Substitutions in a nanobody directed at a DUF4194 protein

The starting design is a nanobody modelled against a DUF4194 domain-containing protein from Anaerostipes, which it meets with all three CDRs and part of its framework. All structures and binding outcomes here come from computation, not measurement.

Target sequence: MMKQRDFKISPSRGLKIQETISNELIGRYRQLLMSQLYSWFDEGDGNVVYRAVTKLLKKGVFTIVPDPKDQGRELIKAAFYSQVLDKEMLAAFWALIFLRNIKANDDVALVTHYPDKGDTCAKISAFFEDSDVETQILYCKQGFENRDYAAIQFNEPDEEEYLPDRFVIIENEEQIPHIRFSNIVAYLMVEEDGTVSVASDIRKRTDNNKKVKINEASIDAENEE

Starting nanobody: EVQLVESGGGLVQPGGSLTLSCAASGFTLSNRINAWYRQAPGKKRELVAGIFANGDTMYADSVKGRFTISRDNAKNSVYLQMNSLRAEDTAVYYCAAFGFGDDDDDDDKDYWGQGTLVTVSS

Backbone model:
Amino acid sequence: MMKQRDFKISPSRGLKIQETISNELIGRYRQLLMSQLYSWFDEGDGNVVYRAVTKLLKKGVFTIVPDPKDQGRELIKAAFYSQVLDKEMLAAFWALIFLRNIKANDDVALVTHYPDKGDTCAKISAFFEDSDVETQILYCKQGFENRDYAAIQFNEPDEEEYLPDRFVIIENEEQIPHIRFSNIVAYLMVEEDGTVSVASDIRKRTDNNKKVKINEASIDAENEE
Amino acid sequence: EVQLVESGGGLVQPGGSLTLSCAASGFTLSNRINAWYRQAPGKKRELVAGIFANGDTMYADSVKGRFTISRDNAKNSVYLQMNSLRAEDTAVYYCAAFGFGDDDDDDDKDYWGQGTLVTVSS
Repeated sequence: MMKQRDFKISPSRGLKIQETISNELIGRYRQLLMSQLYSWFDEGDGNVVYRAVTKLLKKGVFTIVPDPKDQGRELIKAAFYSQVLDKEMLAAFWALIFLRNIKANDDVALVTHYPDKGDTCAKISAFFEDSDVETQILYCKQGFENRDYAAIQFNEPDEEEYLPDRFVIIENEEQIPHIRFSNIVAYLMVEEDGTVSVASDIRKRTDNNKKVKINEASIDAENEE
Repeated sequence: EVQLVESGGGLVQPGGSLTLSCAASGFTLSNRINAWYRQAPGKKRELVAGIFANGDTMYADSVKGRFTISRDNAKNSVYLQMNSLRAEDTAVYYCAAFGFGDDDDDDDKDYWGQGTLVTVSS
């Protein structure tokens, strides 16, 4: 959600949801789980989301297919997107939902996803309205830590004040000593069902007002639902 | 007046190239999905290529690597560059702009062009 909204549903709310799905979600990420799509919107909007998806499917620019590795799940994707299931990007999107929910009551900034040629890890870049810096969500596959570091170093900002806040999804805590990315706020683990947990919260504020800090108590409360 | 107008169709030899243009008037292309469809004689209309509002593109497998869709927001136009043309590319090509809108009813409307004929023949 880009802006805080009135709780009443307006006659045109379905059109705004349809535009968000097409331009900011599937158009940007190329594929999402249907559960991720519904999780992006307010719980009471399920019927409106369903109708928006139905309209988009009729245009032929999106399709729904079963997850090839779990036929109990469905993916919505751009037409002709033929990439093998990108579990790393799907995990990164769960982490984006998680971070957005922690920042409840804030407007969500424009989400940017630009996997450049030669990108080695799945990455989501986001700007939250109350943040001075880019937030990066990075999926660091076990065994690829040095490759991913080299790619990040190539594009690193020169000035420390412009370093992005980095949330790193890991497969195993044994990776942590090998991950050399700058400005890591936390290590995250993402389960197949979309449950996100904090494996380590290693950043503390270096000044009074610039960094988001995550703790286990918040994570445990959200996971009990 | 509100319309989408295609141009650039014609007769071309196999292996040749052609650029189709689609110009919009009376509405904005850049906040819509823009797409090219084609319909060969006796066949159903099929999606060929699309471009999302964020500039990302999609292509049917039959044209991937040969066709390129692009958009010029300043000219409110979308283009289809067709290279390495084959006889099976012969079709009427249609431009479409799909409205997804916000609170404005005009933003909900889909627009289609009248079509431009491409013939690939020796």

Numbering runs sequentially along each chain and follows no antibody scheme. Binder Ile33, Leu47, Phe52, Met58, Ala60 and Phe98 cover a hydrophobic patch formed by target Val61, Phe62, Ala78, Ala79 and Phe80. Binder Ala53, Asn54 and Phe100 lie along a helical stretch of the target, while Asp56 and Asp110 form salt bridges with target Arg30 and Lys59, respectively. Each variant is made from and compared with the current lead, initially this design.

N54F, in CDR2, is predicted to improve binding and becomes the current lead. Asn54 hydrogen-bonds to the backbone of target Gly27, whereas the phenyl ring rests against target Asn23, Glu24 and Arg28. The broader contact probably outweighs the lost bond.

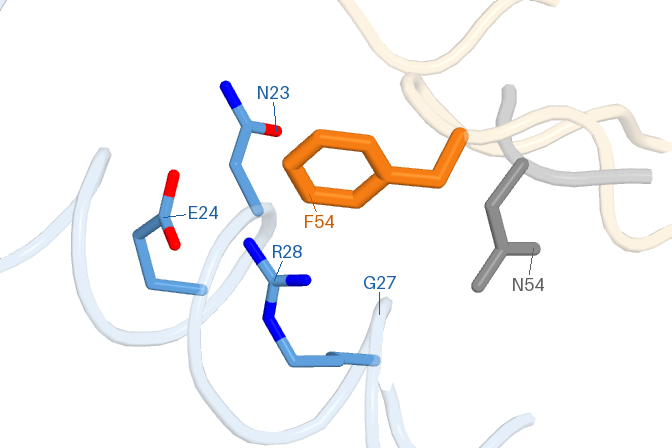
N54F, with the old side chain in gray, the new one in orange, and target Asn23, Glu24, Gly27 and Arg28 in blue. Here and below, any dashes link polar atoms that lie close in one sampled model; only those that persist from model to model count as bonds in the text.

G101F, in CDR3, gives a poorer predicted binder. The glycine backbone hydrogen-bonds to target Lys55; phenylalanine loses that bond and only grazes target Gln18 and Lys55, apparently offering little in return.

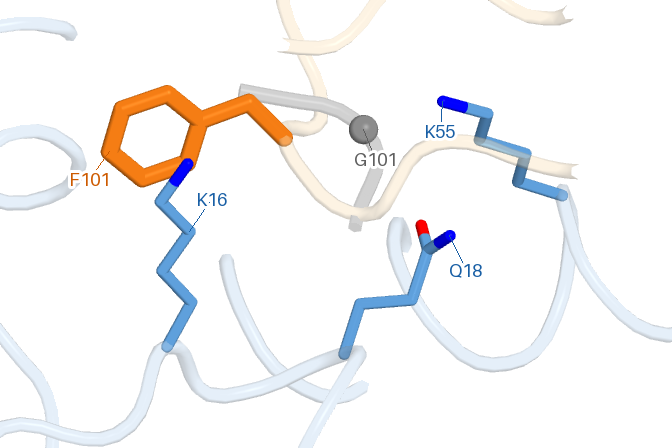
G101F beside target Lys16, Gln18 and Lys55.

N31S, in CDR1, leaves computed binding about the same and is not retained. Both residues hydrogen-bond to target Asn23 through their own backbone, which may explain the tolerance.

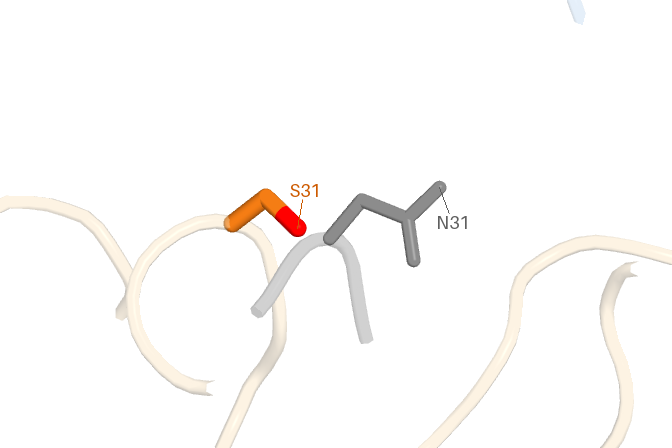
N31S, with no target residue near enough to draw.

With M58F, in CDR2, computed binding goes down. The ring keeps methionine's contacts with target Val61 and Ala79 and adds Phe80, so the contacts alone do not explain the decline. A flexible chain may fit this patch better than a rigid ring.

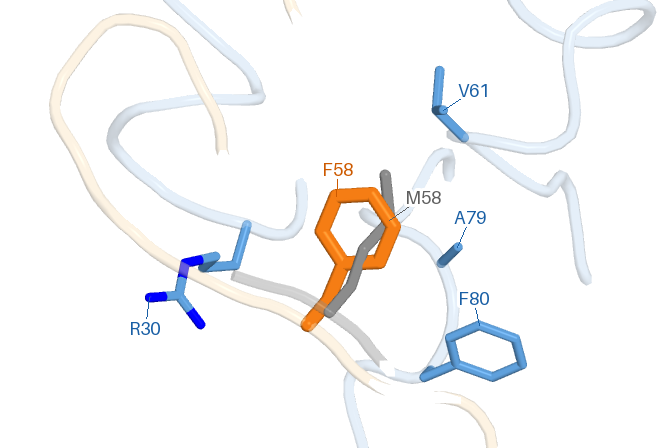
M58F near target Arg30, Val61, Ala79 and Phe80.

N31L is predicted to destabilize the complex severely. The lead has a backbone bond from this position to target Asn23, but the variant cannot be placed reliably on the target. Since serine is tolerated, the loop may need a small polar residue here.

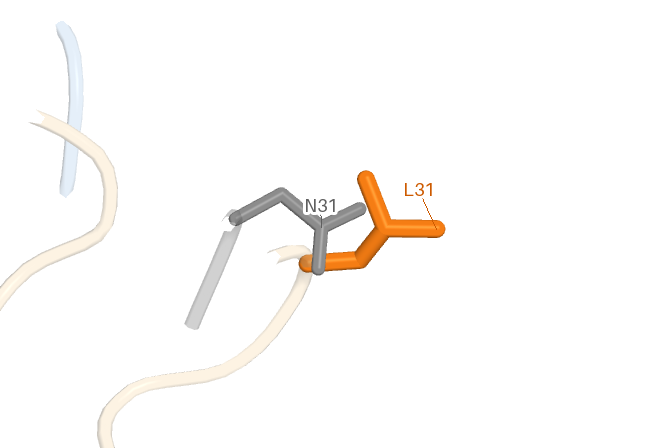
N31L, with no target residue within drawing range.

M58K is a far poorer predicted binder. No dependable binding arrangement emerges, so its contacts are unknown. Methionine lies against target Val61 and Ala79, where burying a charge would plausibly be costly.

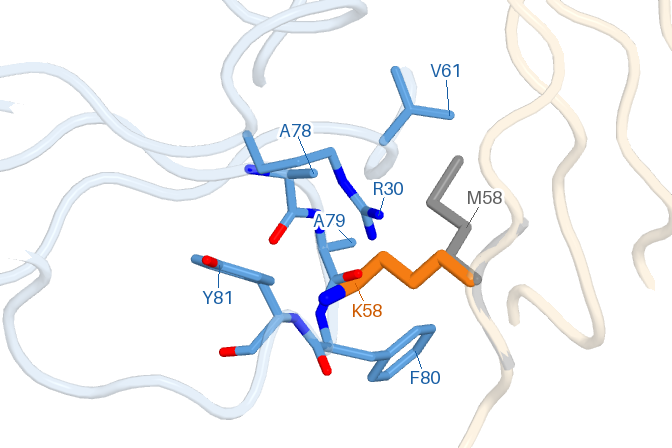
M58K overlaid on the earlier design's pose, with target Arg30, Val61 and Ala78 to Tyr81.

F54H makes little difference to predicted binding, and Phe54 stays. Histidine keeps the ring contacts with target Asn23 and Arg28 and adds hydrogen bonds to the target's Asn23 backbone, Glu24, Arg28 and Thr112. A flat ring seems to be the useful feature, with the new bonds perhaps only repaying the cost of displacing water.

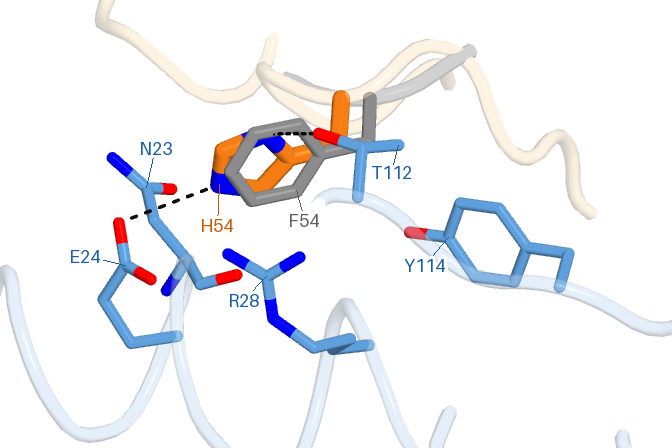
F54H among target Asn23, Glu24, Arg28, Thr112 and Tyr114.

F100T, in CDR3, is predicted to impair binding. Threonine retains the contact with target Glu19 and adds a hydrogen bond between their backbones. Binder Asp103 gains a salt bridge to target Lys55, while binder Gly99 loses its backbone bond to target Gln18. These exchanges do not clearly account for the decline.

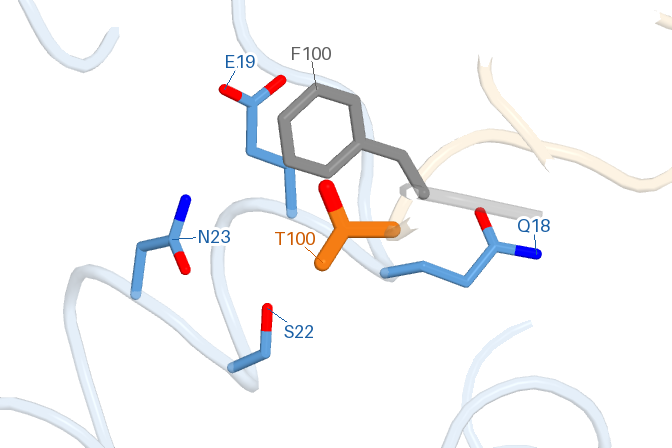
F100T alongside target Gln18, Glu19, Ser22 and Asn23.

Computed binding also falls with D102S, in CDR3. Neither residue touches the target consistently, and binder Phe100 gains contact with target Ser22, so the contacts offer no explanation. Losing a negative charge near the target's lysines may matter.

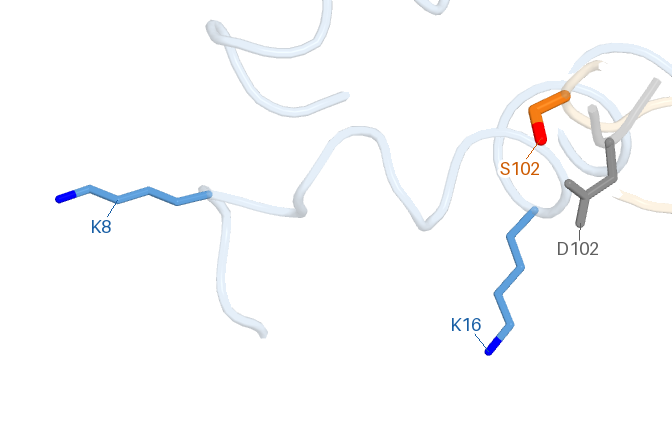
D102S with target Lys8 and Lys16.

F98W, in CDR3, is predicted to destabilize the complex. Phenylalanine lies against both target Lys59 and Val61, but tryptophan keeps only Lys59, suggesting that the larger ring sits less well.

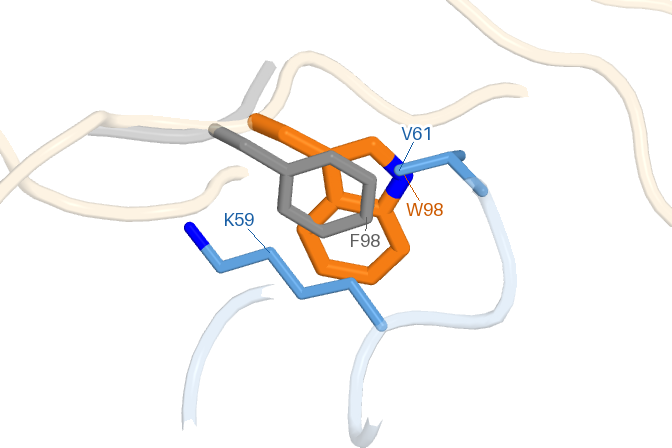
F98W next to target Lys59 and Val61.

D56Y, in CDR2, yields a better predicted binder and is carried forward with N54F. Tyrosine gives up the salt bridge to target Arg30 but still lies against that residue and also reaches target Ala78. Covering the edge of the hydrophobic patch appears to be worth more than the charge pair.

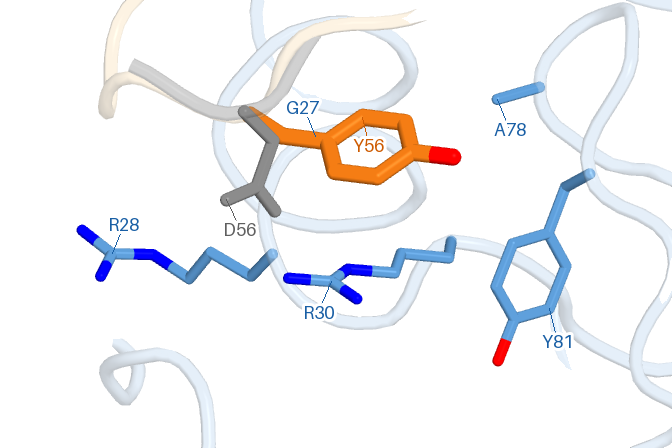
D56Y with target Gly27, Arg28, Arg30, Ala78 and Tyr81.

With F100V, computed binding goes up, and the substitution joins the current lead. In the preceding lead, Phe100 touches target Gln18, Glu19 and Ser22 and bonds through its backbone to Gln18. Valine touches only Glu19, with a hydrogen bond between their backbones. Binder Ile33 gains contact with target Ser22, and binder Asp102 settles against target Lys16 and bonds to the Ile17 backbone. Salt bridges from binder Asp102 to target Lys55 and binder Asp108 to target Lys16 are lost.

The smaller residue may let CDR3 reseat. Threonine makes the same Glu19 contacts yet lowers predicted binding, so valine's nonpolar character probably matters too, although the two were tried in different leads.

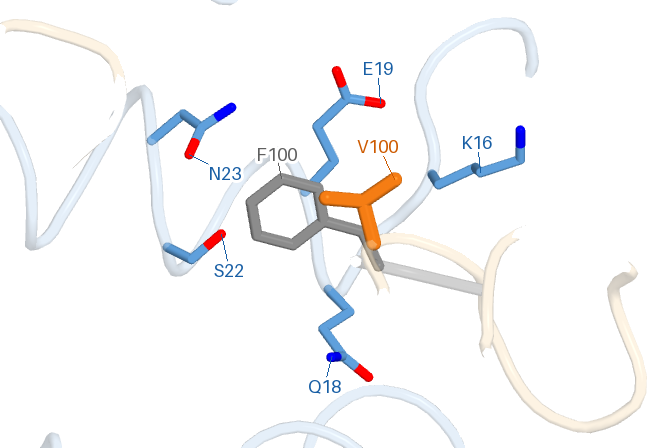
F100V beside target Lys16, Gln18, Glu19, Ser22 and Asn23.

F98L is a poorer predicted binder. Leucine keeps target Val61 but loses Lys59. Nearby contacts also shift: binder Gly99 moves its backbone bond from target Gln18 to Lys59, and binder Asn31 loses its bond to target Asn23. Together with F98W, this suggests that phenylalanine is the size that spans both Lys59 and Val61.

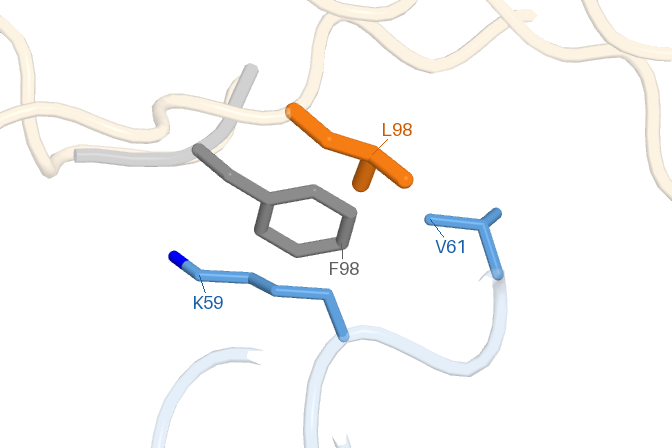
F98L with target Lys59 and Val61.

D102R is predicted to impair binding sharply. In the current lead, Asp102 nestles against target Lys16, Ile17 and Val48 and hydrogen-bonds to the Ile17 and Gln18 backbones; arginine holds no lasting contact. Binder Val100 loses its bond to target Glu19, and binder Asp103 and Asp105 lose salt bridges to target Arg51 and Lys16. A long cation in this basic region probably displaces the loop.

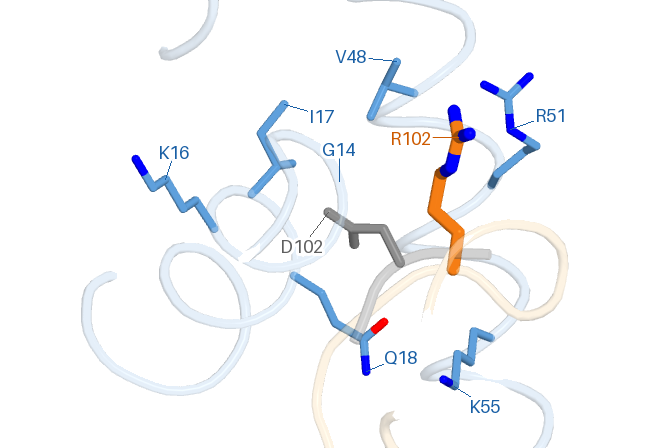
D102R near target Lys16, Ile17, Gln18, Val48, Arg51 and Lys55.

Predicted binding is essentially unchanged by A53V, in CDR2, which is not kept. Either side chain touches target Asn23. Neighboring contacts rearrange, with binder Ile33 trading target Ser22 for Phe62, to no evident net effect.

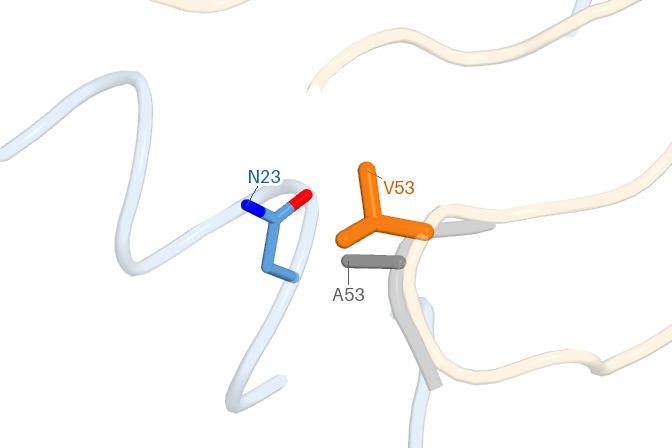
A53V next to target Asn23.

T28S, in CDR1, is likewise neutral for computed binding and is not adopted. Neither residue makes a persistent contact with the target.

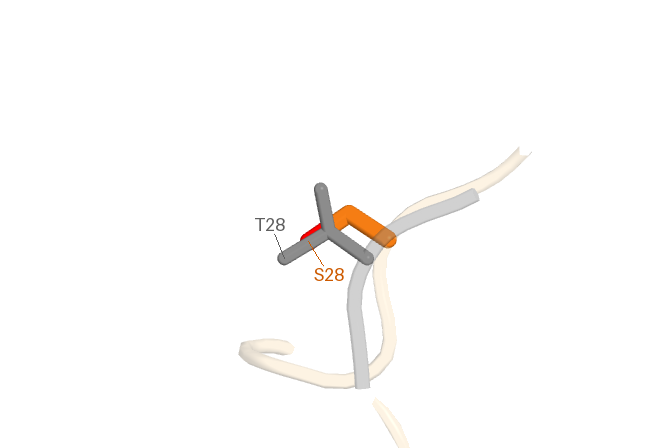
T28S, with no target residue close enough to show.

The best design overall is N54F/D56Y/F100V, a far better predicted binder than the start, with a confidently modelled interface.

Final nanobody: EVQLVESGGGLVQPGGSLTLSCAASGFTLSNRINAWYRQAPGKKRELVAGIFAFGYTMYADSVKGRFTISRDNAKNSVYLQMNSLRAEDTAVYYCAAFGVGDDDDDDDKDYWGQGTLVTVSS

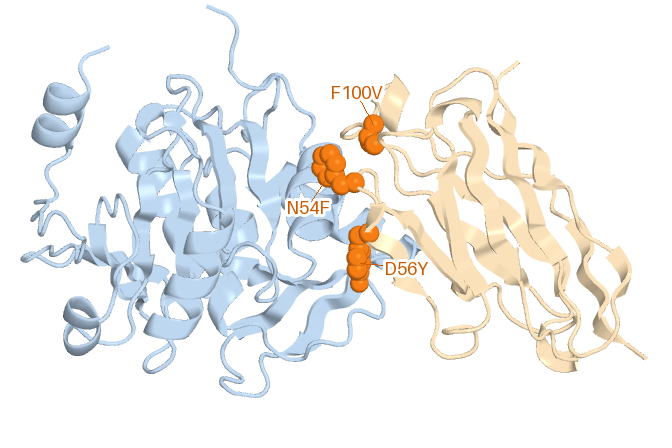
The final complex, with the target in pale blue, the binder in pale orange, and the N54F/D56Y/F100V side chains as orange spheres.

The predictions favor a binder that covers the target's hydrophobic patch around Val61 and Phe80 with nonpolar side chains, here Ile33, Leu47, Phe52, Met58, Ala60 and Phe98. Fit appears to count for more than bulk, since Met58 and Phe98 each outperform both replacements tried. In CDR2, rings are favored: phenylalanine or histidine at 54 against the target helix, and tyrosine at 56 against target Arg30 and Ala78.

In CDR3, the predictions favor a compact nonpolar valine at 100, glycine at 101 and aspartate at 102, while binder Asp103, Asp105, Asp108 and Asp110 pair with target Arg51, Lys16, Lys55 and Lys59, respectively. Binder positions 28 and 53 tolerate the conservative changes tried, and 31 accepts serine. The changes most strongly disfavored are a positive charge at 58 or 102 and leucine at 31.